The starting design is a three-helix minibinder modelled against the small subunit of bacterial exodeoxyribonuclease 7.

Target: MKKNPVDIESMTYEQAYAELEQVVAALEGDQSALEESLALFERGQALARRCALLLDQAELRVRQLRVELGTLETGEED

Starting design: MKKKEKLSEEEMRLMREFADSLAELLAEVTEDPEDAEEYRELLFEEADEIEDEEEFRKFAARYLIHFLEFLEIRRRRREEKKKQ

Predicted starting complex, target first:
């Protein structure tokens, strides 16, 4: 909630994706020192992990529902 | 011939660690272990060619752009599954 100024774990997918785009833009068009570029890269990786995690959670939820429906698979046939 | 490297061995190691972490993320999205290994090799080859800070920034941006593309592919696959 309010631990670090950079609380990626509280971001939504859209928020993390938008920040990741900003990190990319900063890396492409900025003349940051190497240390700042490494920090940007690390932040970009954390944002990317957040985005992937959120997508994995949604996909895992669908797979869990399919397993539950598979055990009750008496009206599902496509 | 001449390697005008401004980057130290420590900086090169950090880039490889970042490449390794991103390759793991891409492997989770790609679902094909052979594709993930090819990406890992390509990323390491590009990292080995970096000689200055500008090339590092381009390399970092390309990594993240590739990841953005994989995220988009996964999002589209979820939409296609809804369409049946």
């Amino acid at each position: 909630m309010k631990k670090n100024p950079v609380d990626i774990e509280s971001m939504t997918y859209e928020q993390a994706y938008a920040e990741l785009e900003q990190v990319v833009a900063a890396l492409e068009g900025d003349q940051s020192a190497l240390e700042e570029s490494l920090a940007l890269f690390e932040r970009g990786q954390a944002l990317a992990r957040r985005c992937a995690l959120l997508l994995d959670q949604a996909e895992l939820r669908v797979r869990q529902l399919r397993v539950e429906l598979g055990t009750l698979e008496t009206g599902e046939e496509d | 011939m001449k390697k005008k490297e401004k980057l130290s061995e420590e900086e090169m190691r950090l880039m490889r660690e970042f490449a390794d972490s991103l390759a793991e993320l891409l492997a989770e999205v790609t679902e094909d272990p052979e594709d993930a290994e090819e990406y890992r090799e390509l990323l390491f080859e590009e990292a080995d060619e970096i000689e200055d800070e500008e090339e590092f920034r381009k390399f970092a941006a390309r990594y993240l752009i590739h990841f953005l593309e994989f995220l988009e592919i996964r999002r589209r696959r979820r939409e296609e599954k809804k369409k049946q």

The binder lays its first and third helices against the target's helices. On the third, F56, A60, L64, L68 and L71 follow a largely hydrophobic strip from target L34 past F41 to L55, while on the first, L14 and F18 cover target L38, F41 and Q45. The structures and binding effects described here come from a prediction model and are presumably reasonable guesses, but none is measured.

With I65R/L68M, predicted affinity increases. R65 keeps the contact with target V24 and adds a salt bridge to target E28, while M68 touches the same target residues as the leucine, Y17, L20 and E21. The new charge pair is a plausible cause, though the substitutions are not tested separately. This variant becomes the parent sequence.

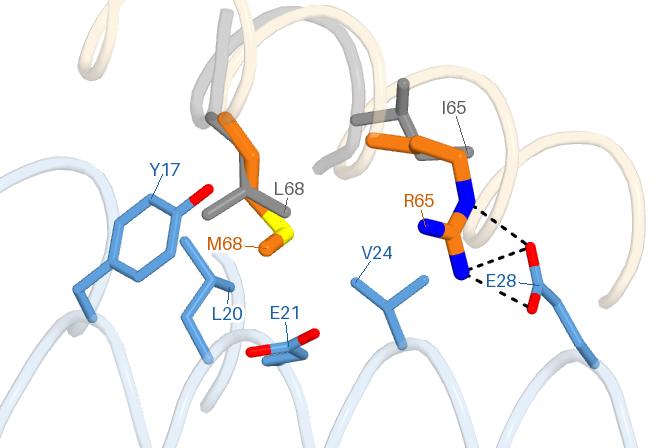
I65R and L68M near target Y17, L20, E21, V24 and E28, with old side chains gray, new ones orange and target residues blue. Throughout, dashed lines are the polar contacts of just the one model drawn; the description keeps to bonds found in a majority of the models.

E11N/A61R is predicted to bind worse. On the first helix, N11 keeps target L38 but loses L34. R61, on the third, gains target V24 and a salt bridge to target E28, but R65 already pairs with that carboxylate, so a second arginine may have little to add.

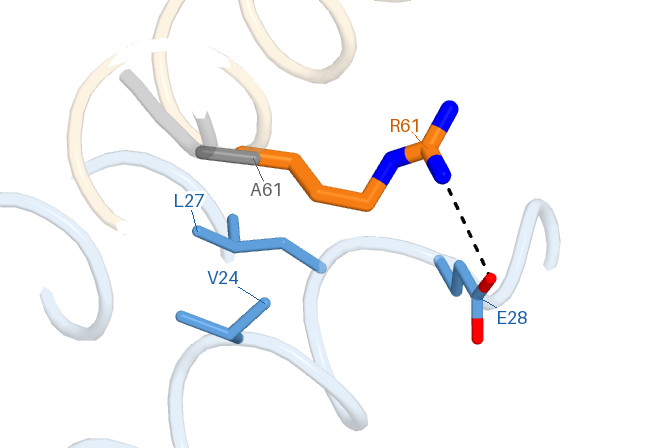
A61R beside target V24, L27 and E28.

For A61R/F67T, predicted affinity is essentially unchanged. R61 simply rests against target E28, as the alanine did. The smaller T67 hardly reaches target A48, which binder L71 now contacts, perhaps making up for the missing ring.

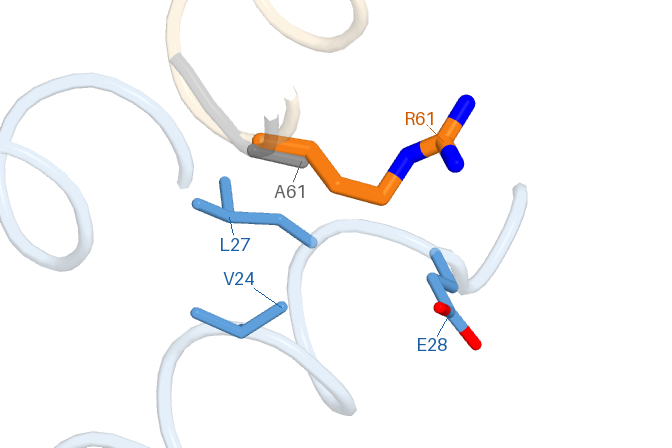
A61R with target V24, L27 and E28.

F18L/R57K is computed to be neutral. L18 retains target F41 and Q45 and adds E42. K57 stays against target S37, while its hydrogen bond moves from the backbone of target L27 to that of S32. The new side chains seem to do much the same work as the old.

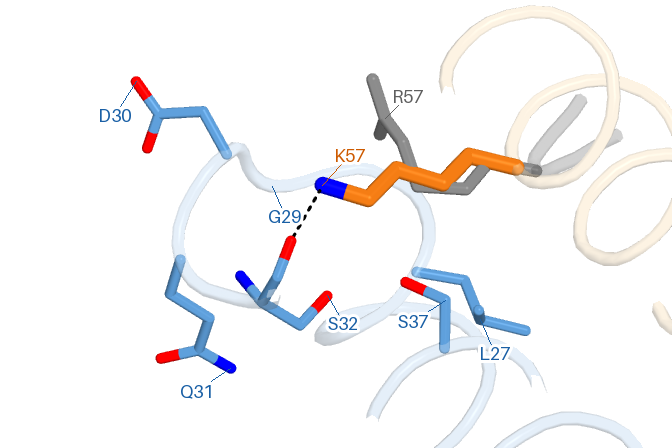
R57K among target L27, Q31, S32 and S37.

L42F/E72Q also leaves predicted binding about where it was. Binder position 42, on the second helix, has no lasting target contact with either side chain. Q72 still lies against target Y17 and adds a hydrogen bond to it, without evident benefit.

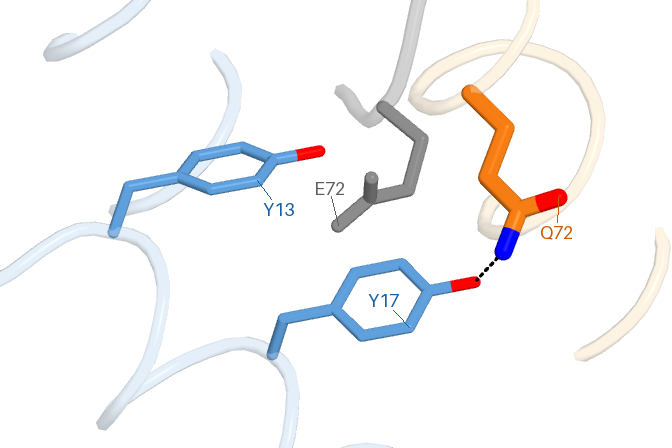
E72Q near target Y13 and Y17.

E31D/E34D makes no appreciable difference to predicted affinity. Both substitutions shorten an acidic side chain while keeping its charge, and neither position, in a loop and on the second helix respectively, steadily touches the target.

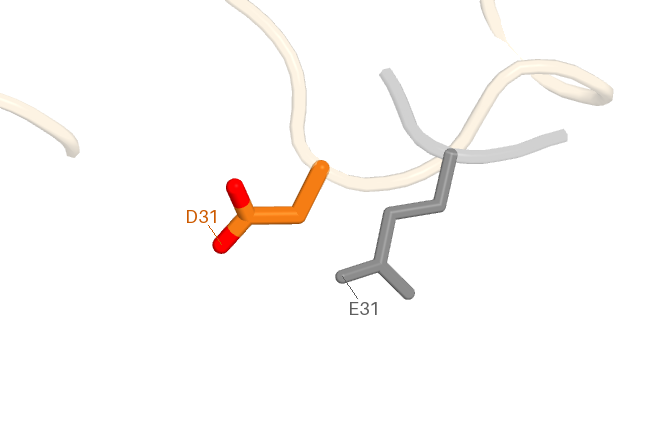
E31D, with no target residue close enough to be drawn.

K2L/L14K/R57K/F67T is computed to be favorable and becomes the parent sequence. Position 2 stays off the interface, K14 and T67 only graze target L38 and A48, and K57 again bonds to the backbone of target S32. The pose shifts, bringing binder L25 against target Q45 and binder E28 into a salt bridge with target R49, though binder E31 now approaches the like-charged target E59. Trimming bulky hydrophobic groups may let the first helix settle differently, but no single substitution can take the credit.

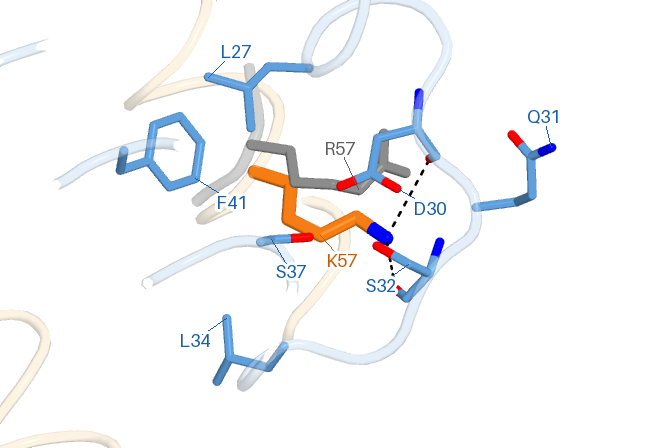
R57K near target L27, Q31, S32 and S37.

With L25K/E53L/F56Q/L64V, predicted affinity decreases sharply. K25 leaves target Q45, A48 and R49 for a salt bridge to target D56, and binder E28 loses its own bridge. L53 still touches target L34, but Q56 gives up target L34, L38 and F41, and the shorter V64 trades target G44 and Q45 for F41. The loss of so much hydrophobic packing probably outweighs one new charge pair.

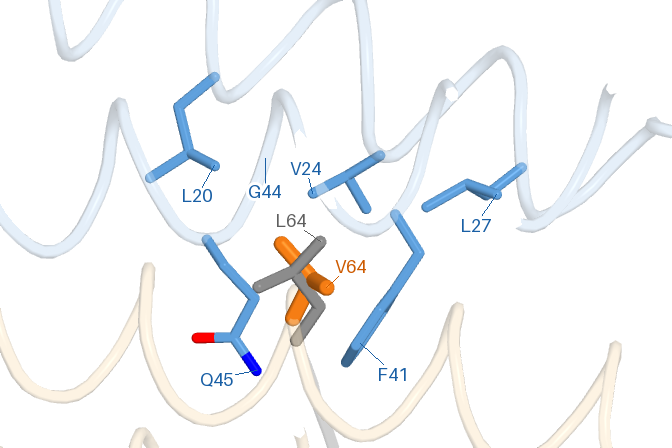
L64V amid target L20, V24, F41, G44 and Q45.

S21I/L25F/E31P/L64K is predicted to bind far worse. No reliable pose emerges, so the new contacts cannot be read. Lysine at 64 would put a charge where leucine lay against target L20 and V24, making it a suspect, but the bulkier residues at 21 and 25 or the loop proline could also contribute.

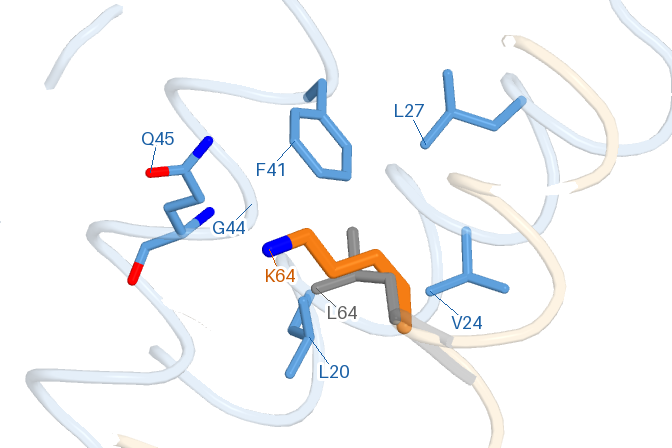
L64K with target L20, V24, F41 and G44.

F18T/T67F is computed to be unfavorable. T18 still touches target F41 and Q45, and F67 regains target A48, but binder L25 loses target Q45 and A48. The restored ring may compete with L25 for that surface, or threonine may be too small and polar to cover target F41 well.

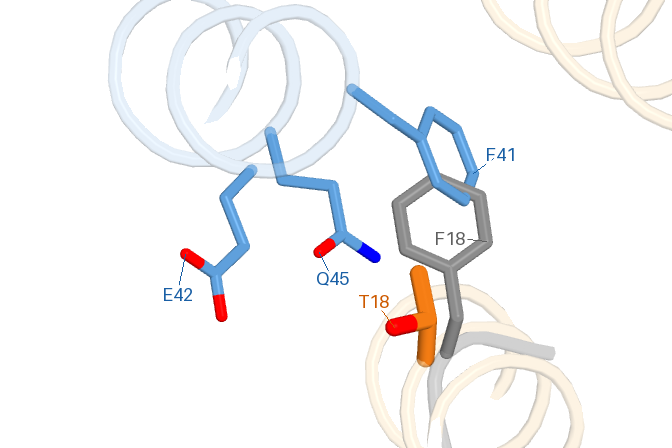
F18T beside target F41, E42 and Q45.

Predicted affinity decreases for E28L/F56E/E72R/R78K. L28 cannot keep the salt bridge to target R49, and E56 loses the phenylalanine's packing against target L34, L38 and F41. R72 remains marginal near target Y13 and Y17, while K78 gains a hydrogen bond to the backbone of target L55. The first two substitutions offer the likelier explanation.

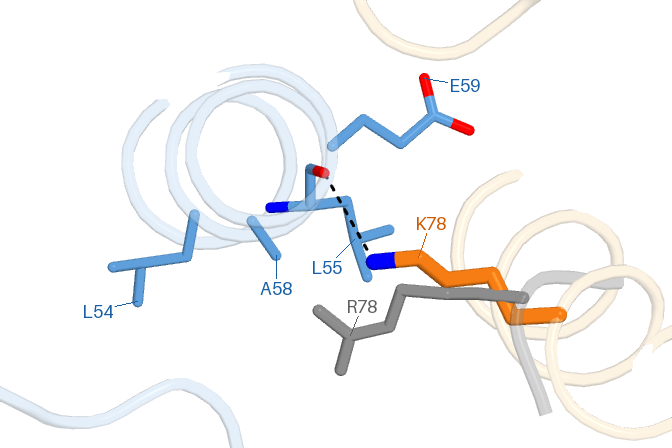
R78K near target L55, A58 and E59.

E11R/R75E reverses two charges with no real change in predicted binding. R11 lets go of target L34, while E75 lies against target Y13 and L55 just as the arginine did. That contact presumably uses the aliphatic stem both side chains share.

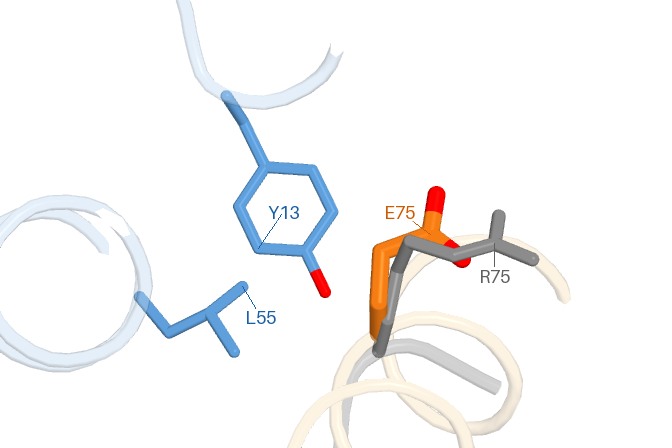
R75E beside target Y13 and L55.

E24L/L25Y/E28Q/E31L is predicted to bind worse. Y25 moves from target Q45, A48 and R49 to A52, and L24, Q28 and L31 make no steady contact. The repulsion from target E59 disappears, but so does the salt bridge to target R49, and the first helix appears to lose part of its hold.

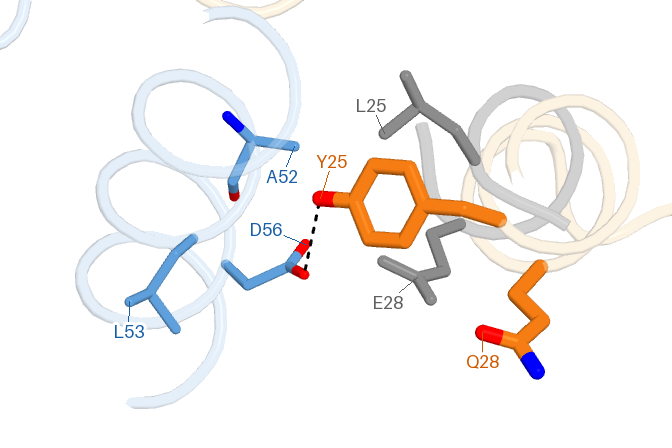
L25Y and E28Q near target A52, L53 and D56.

For K3G/F18L, predicted affinity increases, giving a new parent sequence. Position 3 stays clear of the target. L18 packs against target F41 and E42, with a backbone hydrogen bond involving target Q45, and binder K14 now forms a salt bridge to target E42. F18L was part of a neutral variant when position 14 was still leucine, so any benefit may depend on that lysine, although the glycine's share is unknown.

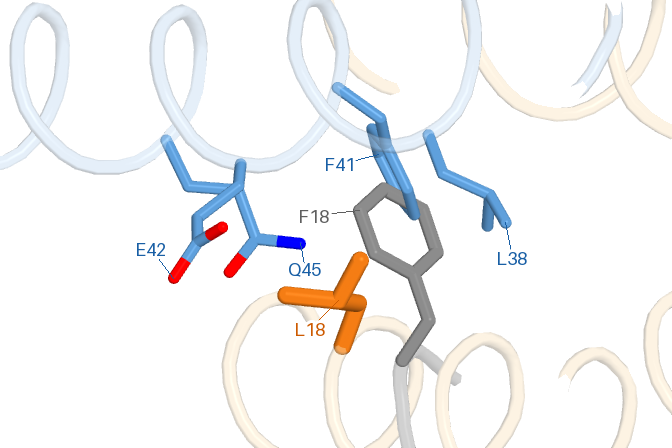
F18L among target L38, F41, E42 and Q45.

E54R/R74K is computed to have little effect. Position 54 makes no steady target contact. K74 keeps target L55 and the salt bridge to target D56 but drops the one to E59, suggesting that one bridge suffices here.

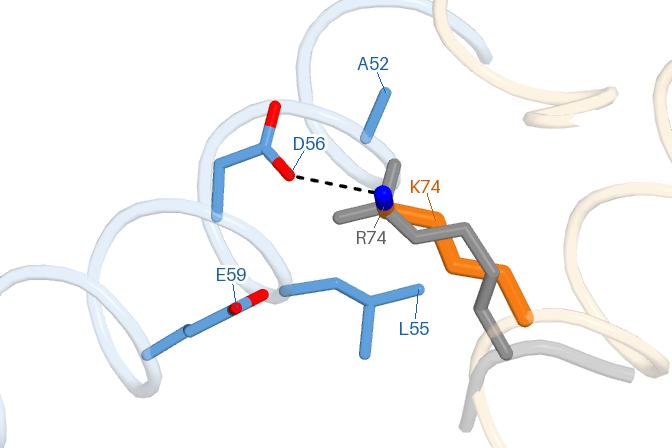
R74K with target L55, D56 and E59.

M1S/K81E is predicted to bind better and is carried into the parent sequence. Both positions lie near the binder's ends, without steady target contacts before or after. Binder K57 picks up target L27, but the contacts do not really explain the gain.

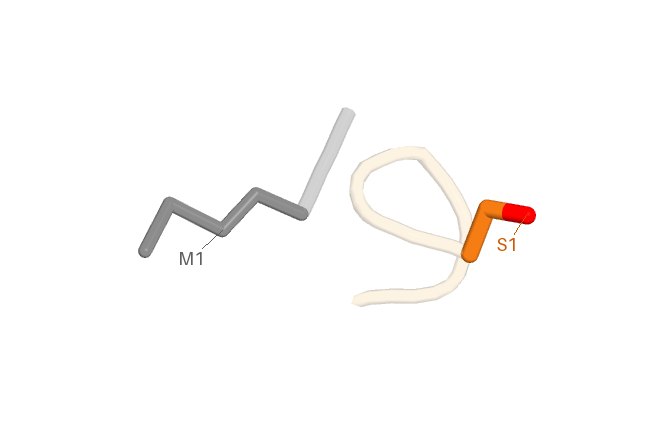
M1S, with no target residue near enough to be drawn.

A61R/R78K is computed to be unfavorable. R61 spreads onto target L27 as well as E28, while binder K57 and A60 lose L27, so the arginine may merely displace its neighbors. K78 also exchanges target L55 and A58 for E59.

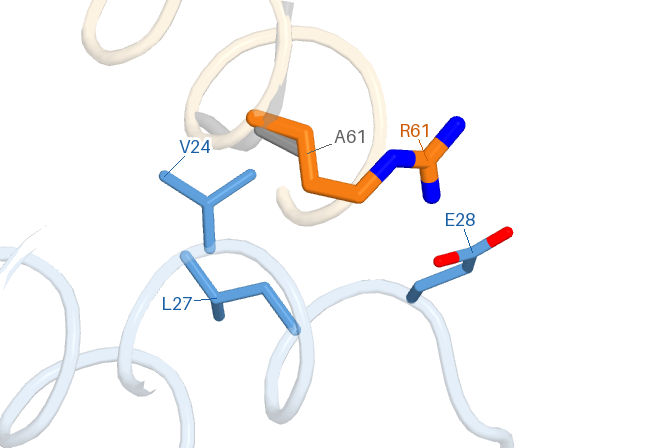
A61R near target V24, L27 and E28.

With S21N/E53A/A61R/E72R, predicted affinity decreases. N21 keeps a backbone hydrogen bond with target R49 but loses the serine's other bonds to target Q45 and R49. A53 loses target A33 and a bond to the backbone of L34, and R72 loses a bond to target Y13. R61 gains one to the backbone of target L27, apparently too little to compensate.

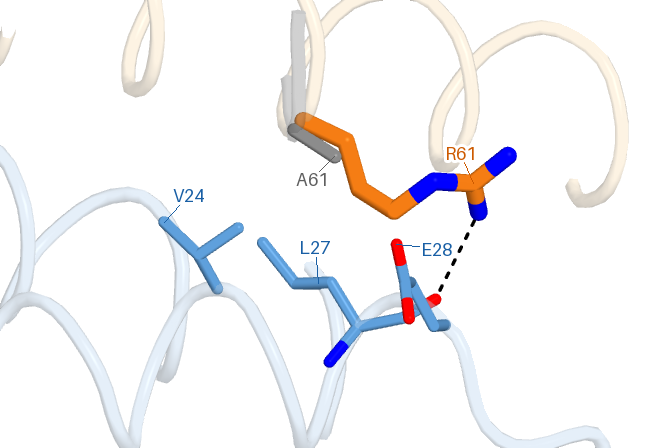
A61R alongside target V24, L27 and E28.

The best design overall carries M1S/K2L/K3G/L14K/F18L/R57K/I65R/F67T/L68M/K81E. It has a confidently modelled interface and is predicted to bind far better than the starting design.

Final design: SLGKEKLSEEEMRKMRELADSLAELLAEVTEDPEDAEEYRELLFEEADEIEDEEEFKKFAARYLRHTMEFLEIRRRRREEEKKQ

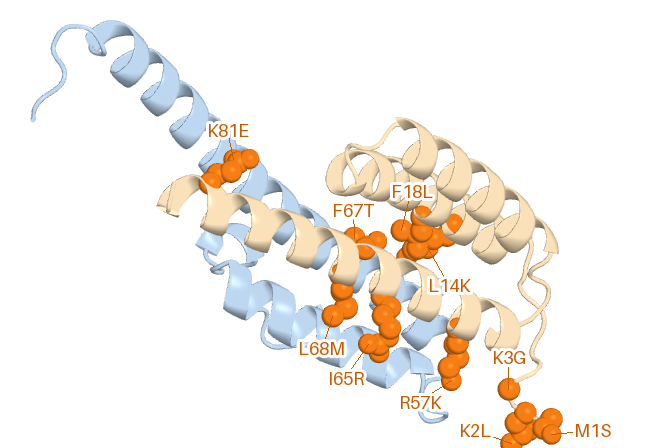
The final complex, with the target pale blue, the binder pale orange and side chains that differ from the start as orange spheres.

For this target, the predictions favor a hydrophobic center with polar partners around it. Binder F56, A60 and L64 cover the surface around target F41, joined by L18 and L22 from the first helix. M68 and L71 extend the packing toward target Y17 and A52, and L25 covers target A48 and R49, with a small threonine at 67 leaving room nearby. At the edges, binder K14, R65 and a basic residue at 74 pair with target E42, E28 and D56, while binder S21, E53 and K57 supply hydrogen bonds.

The predictions argue against polar or charged residues at binder position 56, shortening or charging L64, replacing L25 with lysine or an aromatic residue, and putting arginine at 61, which never appears in an improved variant. These preferences all come from combined substitutions, so they are firmer for the interface as a whole than for any one side chain.